# Substitutions in a minibinder for Mediator subunit 9

The target was Mediator of RNA polymerase II transcription subunit 9, from Mesangiospermae.

Target sequence: MVLLFVFFLLYQLVTRLGDAIATGTRDQAFDALVEELTSQFARSQQLLNSISGTLSSKSVTVEGQMQSLEETRQLLDQRKDLIAKYKSSVEDLLKGDPTR

Starting minibinder: DEEEEEGEGEEEIIETIEIAIFALKVAQEFLLQAIVMFVRARDDGDDDDDDVKEKISKLISIAKSLLPYLISTAS

Co-folded model of the target and the binder:
């Protein structure tokens, strides 16, 4: 429920940002939209971090900690790989000149 | 004897939430990059350039593609 609300809110704000950029909006409405987007991302991050911290404190056992460490390491590696792939794709799109 | 048999459902939820947190951070970075690129293009007078518009649109699309990680945790 909470995650669906965060998704719809952020998705709508991102869509409005894309529309404002496509129309070349030049007024304070663009700046307000950027501020609102940044604020909602920060609030959503805080909410998710609080939920994660609460759930993690409940799952602490010796065996659960060892398994959680292994899964966390794998997830972190997947996250790094995902970011690297997206950053490479973006750099290729934005790059107008050859690399040496 | 193992004391804890449950917790596998909660660990899956925790992992899903941490992936969502990470996806939001990455999405925000792409959005900020798109915003900076747009503002810079306007200052240079290149905001009507189709190549610049396409790059900005792709950055926004990449950020949008990260948002569904939030709802994949709802299962």
């Amino acid at each position: 429920m909470v995650l669906l609300f965060v998704f719809f809110l952020l998705y709508q704000l991102v869509t409005r940002l894309g529309d404002a950029i496509a129309t070349g909006t030049r007024d304070q409405a663009f700046d307000a939209l950027v501020e609102e987007l940044t604020s909602q991302f920060a609030r959503s991050q805080q909410l998710l971090n609080s939920i994660s911290g609460t759930l993690s404190s409940k799952s602490v056992t010796v065996e659960g900690q060892m398994q959680s460490l292994e899964e966390t390491r794998q997830l972190l590696d997947q996250r790094k790989d995902l970011i690297a792939k997206y950053k490479s794709s973006v750099e290729d799109l934005l790059k107008g000149d050859p690399t040496r | 004897d193992e004391e804890e048999e449950e917790g596998e459902g909660e660990e899956e939820i925790i992992e899903t939430i941490e992936i969502a947190i990470f996806a939001l951070k990455v999405a925000q970075e792409f959005l900020l990059q798109a915003i900076v690129m747009f503002v810079r293009a306007r200052d240079d007078g290149d905001d009507d350039d189709d190549d610049v518009k396409e790059k900005i649109s792709k950055l926004i699309s990449i950020a949008k593609s990260l948002l569904p990680y939030l709802i994949s945790t709802a299962s």

All structures and outcomes here were computed from structure predictions, and none was measured.

## Beside the target's Arg26 loop

Following R42H, the complex with the target was predicted to be more stable. Arg42, late in the binder's first helix, had rested against the target's Arg26, bringing positive charges close together. Histidine, mostly uncharged at neutral pH, kept that contact and probably eased the repulsion. The binder's Phe38 also gained contacts with Thr25 and Arg26 in the same target loop, although its Glu18 lost a salt bridge to target Arg79. This variant became the template, the best design so far and the base for further substitutions.

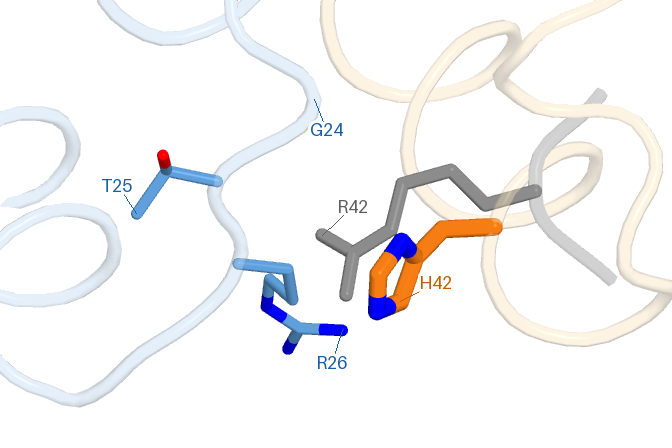
R42H beside target Gly24, Thr25 and Arg26, with the old side chain in gray, the new one in orange and target residues in blue. The close-ups each come from a single predicted structure, whose polar contacts are dashed; some don't hold up in repeat predictions, and the text doesn't count them.

## Along the binder's two helices

For the I17T variant, predicted binding was on a par with the template, which was kept. Ile17 in the first helix lay against the target's Leu48, Ile51 and Ser52, and threonine reached the same residues. Both side chains branch close to the backbone, which may be why the smaller, more polar one could stand in.

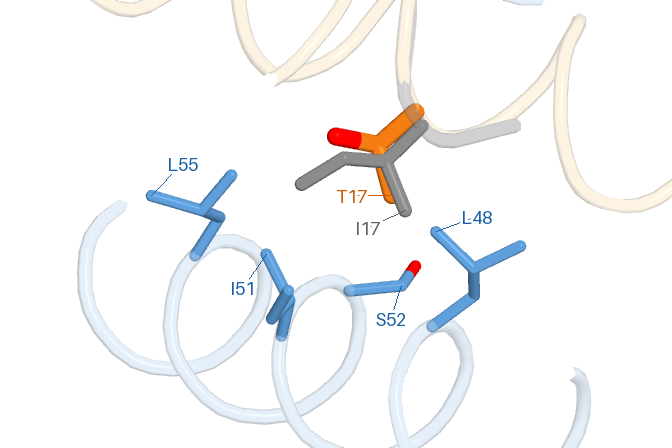
I17T with target Leu48, Ile51, Ser52 and Leu55.

Y69E left the binder's modelled hold on the target looser and was dropped. Neither tyrosine nor glutamate at this second-helix position touched the target consistently, so direct contacts do not explain the loss. The effect may have been indirect: the binder's neighboring Leu67 and Pro68 traded target Phe7 for Val14 and Tyr11 respectively, and its Glu18 lost a hydrogen bond to target Ser52.

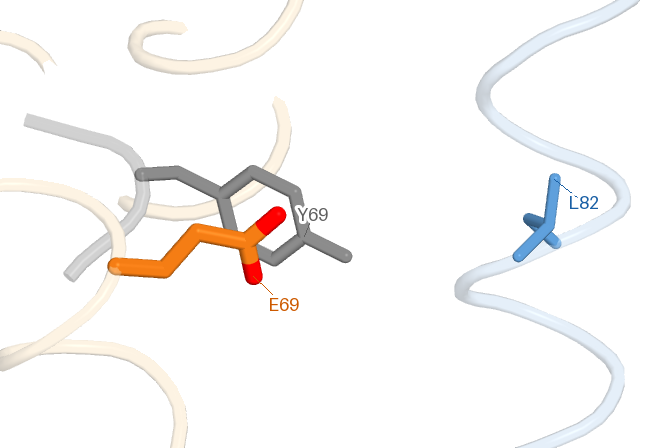
Y69E with target Leu82.

I21L was neutral for predicted binding and was not kept. In the first helix, Ile21 touched the target's Leu48 and Asn49 and made a backbone hydrogen bond with Gln45. Leucine touched all of these without that bond, while the binder's Gln28 gained a hydrogen bond to target Gln45. The similar hydrophobic side chains appeared interchangeable.

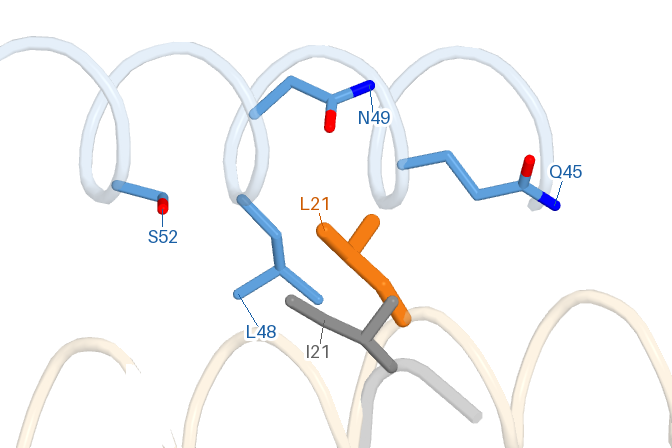
I21L with target Gln45, Leu48, Asn49 and Ser52.

## The second helix and the target's N-terminal helix

With K64F, the computed complex was as stable as before, and the template stood. The binder's Lys64 lay along target Tyr11 and Val14 and hydrogen-bonded to Thr15. Phenylalanine met the same residues but could not form the bond, so its larger nonpolar surface may have made up the difference.

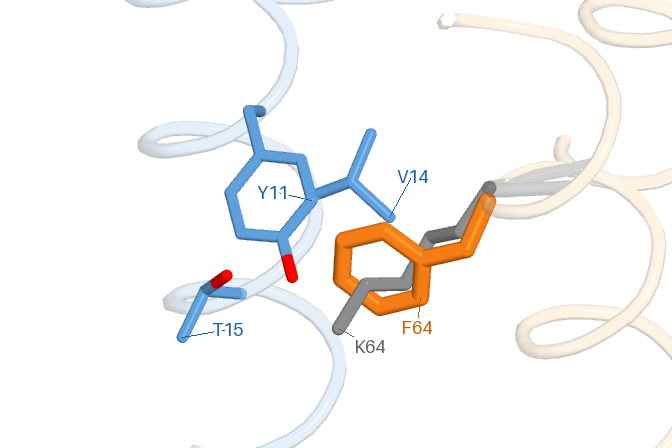
K64F with target Tyr11, Val14 and Thr15.

For P68A, the binding prediction showed a gain over the template. The binder's Pro68 had sat against target Phe7, whereas alanine only grazed Tyr11. Elsewhere, binder Leu31 picked up target Leu17 and Leu37, and binder Leu67 exchanged target Phe7 for Val14. Proline lacks the backbone hydrogen needed for regular helical bonding, while alanine favors helices, so a better-formed second helix is a plausible cause. P68A joined R42H in the template.

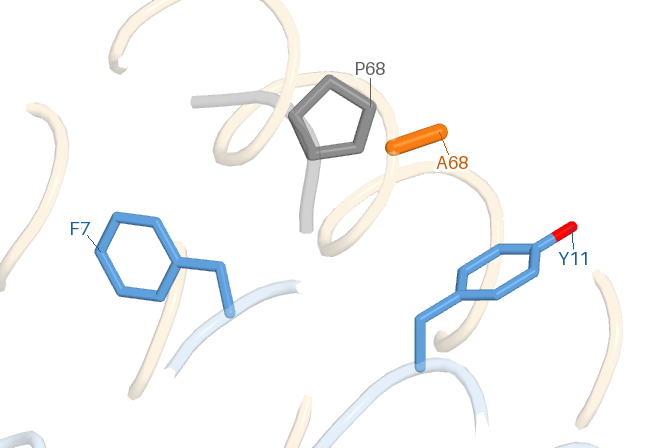
P68A with target Phe7 and Tyr11.

I14S/I60Y loosened the predicted hold on the target, and the pair was set aside. In the first helix, serine still touched target Leu55, but with much less nonpolar surface than Ile14. In the second, Ile60 had only skimmed target Val14, Gly18 and Ile21, while tyrosine pressed against Val14 and Gly18. Either a poorer hydrophobic match at position 14 or crowding at 60 could explain the result.

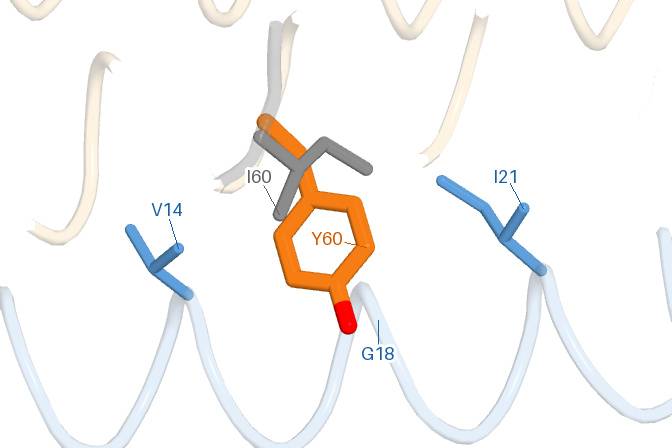
I60Y with target Val14, Gly18 and Ile21.

## The first helix, from Glu15 to Gln28

E15M was predicted to be binding-neutral, so the template stayed. The binder's Glu15 touched target Leu75, and methionine did likewise. A nonpolar side chain might seem a better partner for leucine, but it found no additional target residue to engage.

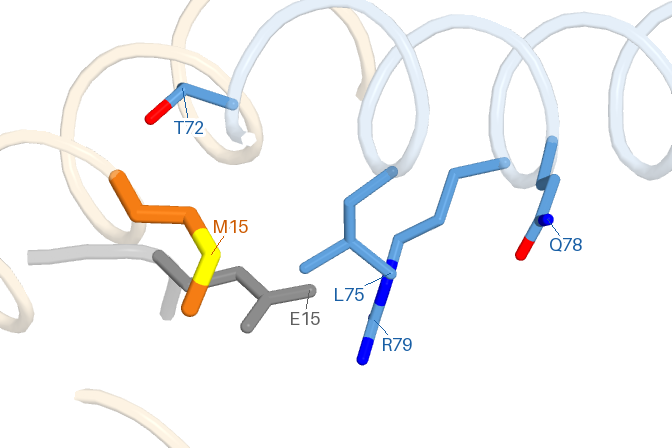
E15M with target Thr72, Leu75, Gln78 and Arg79.

Following L24Y/Q28M, the complex was predicted to be far less stable, and the variant was discarded. The binder's Leu24 had nestled among target Phe41, Ser44 and Gln45, and its Gln28 also met Phe41. The variant could not be placed reliably on the target, leaving no new contacts to interpret. Tyrosine may have been too bulky for the site, but the replacement of Gln28 could also have mattered.

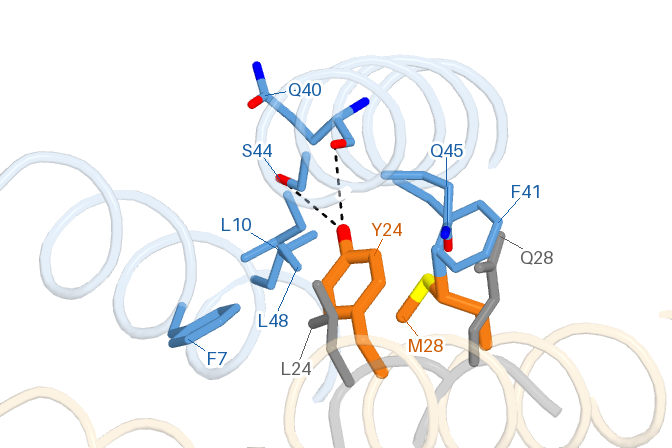
L24Y/Q28M with target residues including Phe41, Ser44, Gln45 and Leu48.

The L24H variant matched the template in predicted binding and was not adopted. Histidine kept leucine's contacts, reached target Leu48, and hydrogen-bonded to target Ser44 and the backbone of Phe41. The site could therefore accept a polar side chain, perhaps because the new bonds repaid the cost of removing it from water.

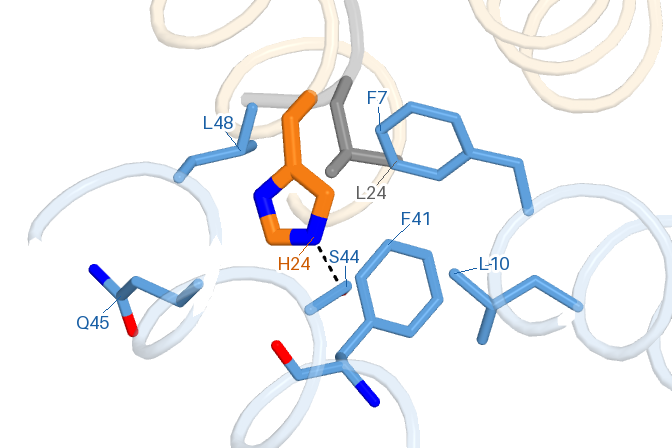
L24H with target residues including Phe41, Ser44, Gln45 and Leu48.

## Near the ends of the binder's helices

D43E left the modelled hold as it was, and the template was unchanged. Asp43, at the end of the first helix, made only glancing contact with target Arg26. Glutamate offered the same negative charge on a longer side chain, yet it too stayed at the margin and formed no salt bridge.

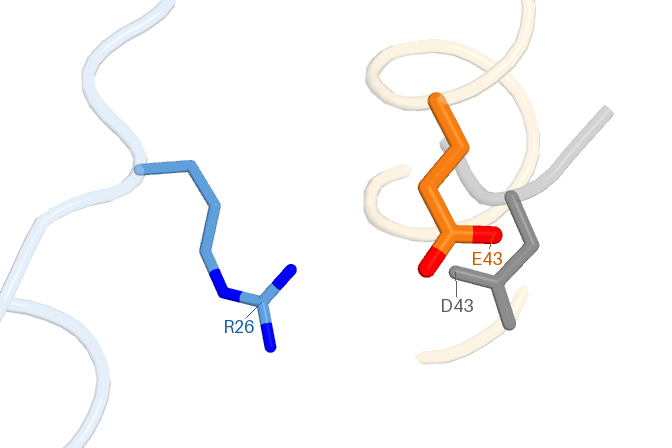
D43E with target Arg26.

K64T/I71E was a large loss for predicted binding and was rejected. In the template, binder Ile71 sat among target Leu4, Phe7, Phe8 and Tyr11, while binder Lys64 met Tyr11, Val14 and Thr15. The prediction gave no trustworthy arrangement for the variant. Placing a charge in that hydrophobic patch is a likely cost, but I71E was not tested alone. Threonine may also have lacked the reach that both lysine and phenylalanine had at position 64.

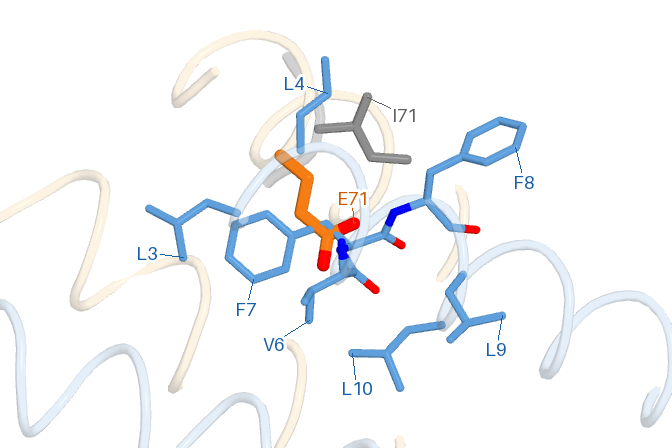
I71E laid onto the earlier design's pose, with target residues including Leu4, Phe7 and Phe8.

## Against the target's C-terminal helix

After I62L, the modelled complex was equally stable, so isoleucine stayed. Ile62 in the second helix touched target Tyr86 and Val90. Leucine kept Tyr86 and swapped Val90 for Ser89, apparently an even trade between side chains of the same size.

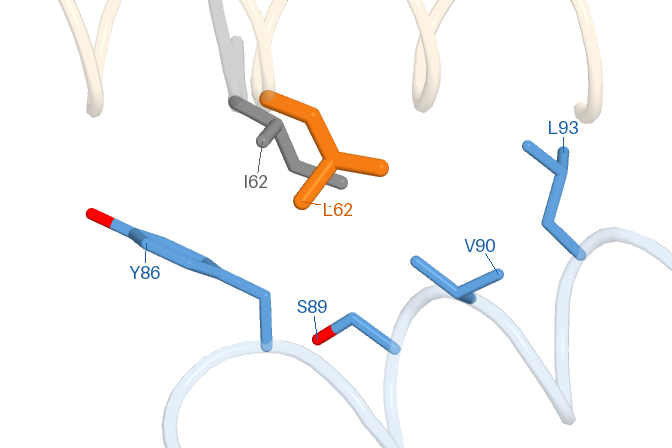
I62L with target Tyr86, Ser89, Val90 and Leu93.

## The first helix against the target's loop and middle helix

For K25E/F38Q, predicted binding fell below that of the template, and neither substitution was kept. The binder's Lys25 had leaned on target Gln45, which glutamate hardly reached. Its Phe38 had spanned target Ile21, Gly24, Thr25, Arg26 and Phe30, whereas glutamine retained only Ile21 and Phe30. A new salt bridge from binder Asp47 to target Arg26 was evidently not enough to compensate. Losing the ring's coverage of the loop is a reasonable explanation, though the charge reversal at 25 may share the blame.

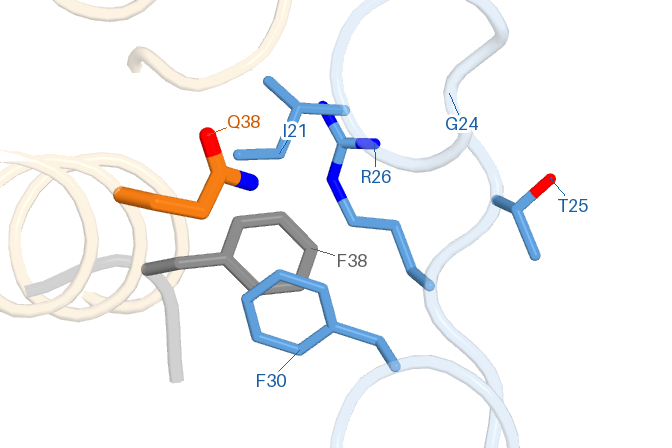
F38Q with target Ile21, Gly24, Thr25, Arg26 and Phe30.

A20L/L24D made the predicted hold on the target tighter. The binder's Leu20 offered target Leu48 more nonpolar surface than alanine had. Its Asp24 touched target Phe41, Gln45 and Leu48 and formed hydrogen bonds to Ser44 and Gln45, which leucine's side chain could not make. Binder Ala27 and Leu67 also came into contact with target Phe41. Histidine at 24 had added hydrogen bonds without a gain, so the benefit may have come from the smaller aspartate's fit, from Leu20, or from both. The pair entered the template.

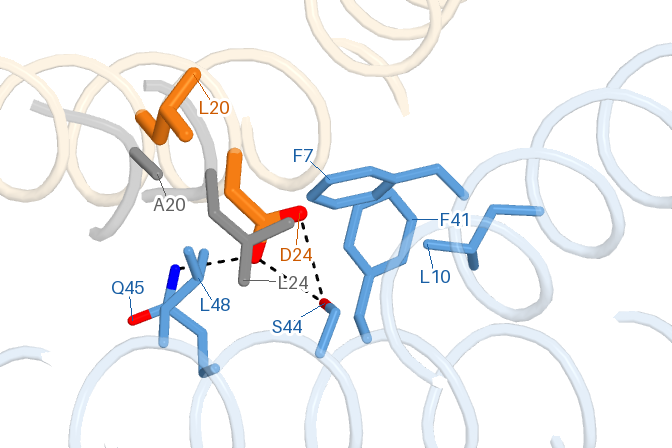
A20L/L24D with target residues including Phe41, Ser44, Gln45 and Leu48.

L31T/V39I was neutral for computed binding and was not carried forward. The binder's Leu31 had reached target Val14, Leu17, Leu37 and Phe41, but threonine kept only Phe41. Isoleucine at binder position 39 met target Arg26 just as valine had. New contacts elsewhere, including binder Lys58 with target Leu93, may have offset the thinner packing, but the contacts do not clearly explain the tie.

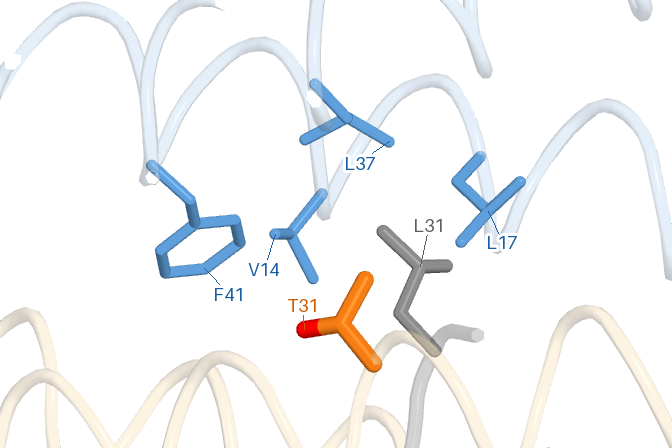
L31T with target Val14, Leu17, Leu37 and Phe41.

## The whole interface

The best design was A20L/L24D/R42H/P68A. Its predicted binding was far better than that of the starting design, and its interface was modelled with confidence.

Final sequence: DEEEEEGEGEEEIIETIEILIFADKVAQEFLLQAIVMFVRAHDDGDDDDDDVKEKISKLISIAKSLLAYLISTAS

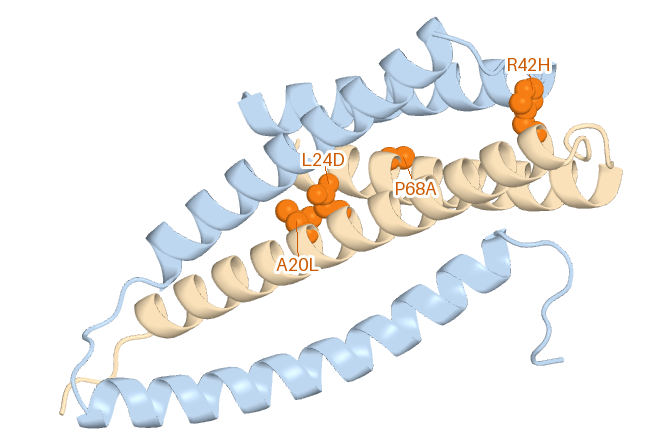
The final complex, with the target in pale blue, the binder in pale orange and the side chains that differ from the start as orange spheres.

The predictions favored a mostly hydrophobic interface spread over both binder helices. On the first, Leu20 and Ile21 covered target Leu48, and aromatic Phe38 lay across the Arg26 loop, beside which histidine served better than arginine at position 42. Position 24 accepted leucine or histidine, and the best design paired Leu20 with a compact Asp24 bonded to target Ser44 and Gln45. On the second helix, nonpolar Leu67 and Ile71 and a long or aromatic side chain at 64 met the target's N-terminal helix, with alanine preferred to proline at 68.

The predictions argued against glutamate at binder position 69. With less certainty, because each came in a pair, they also disfavored tyrosine at 24 or 60, methionine at 28, glutamate at 25 or 71, and smaller polar side chains at 14, 38 or 64.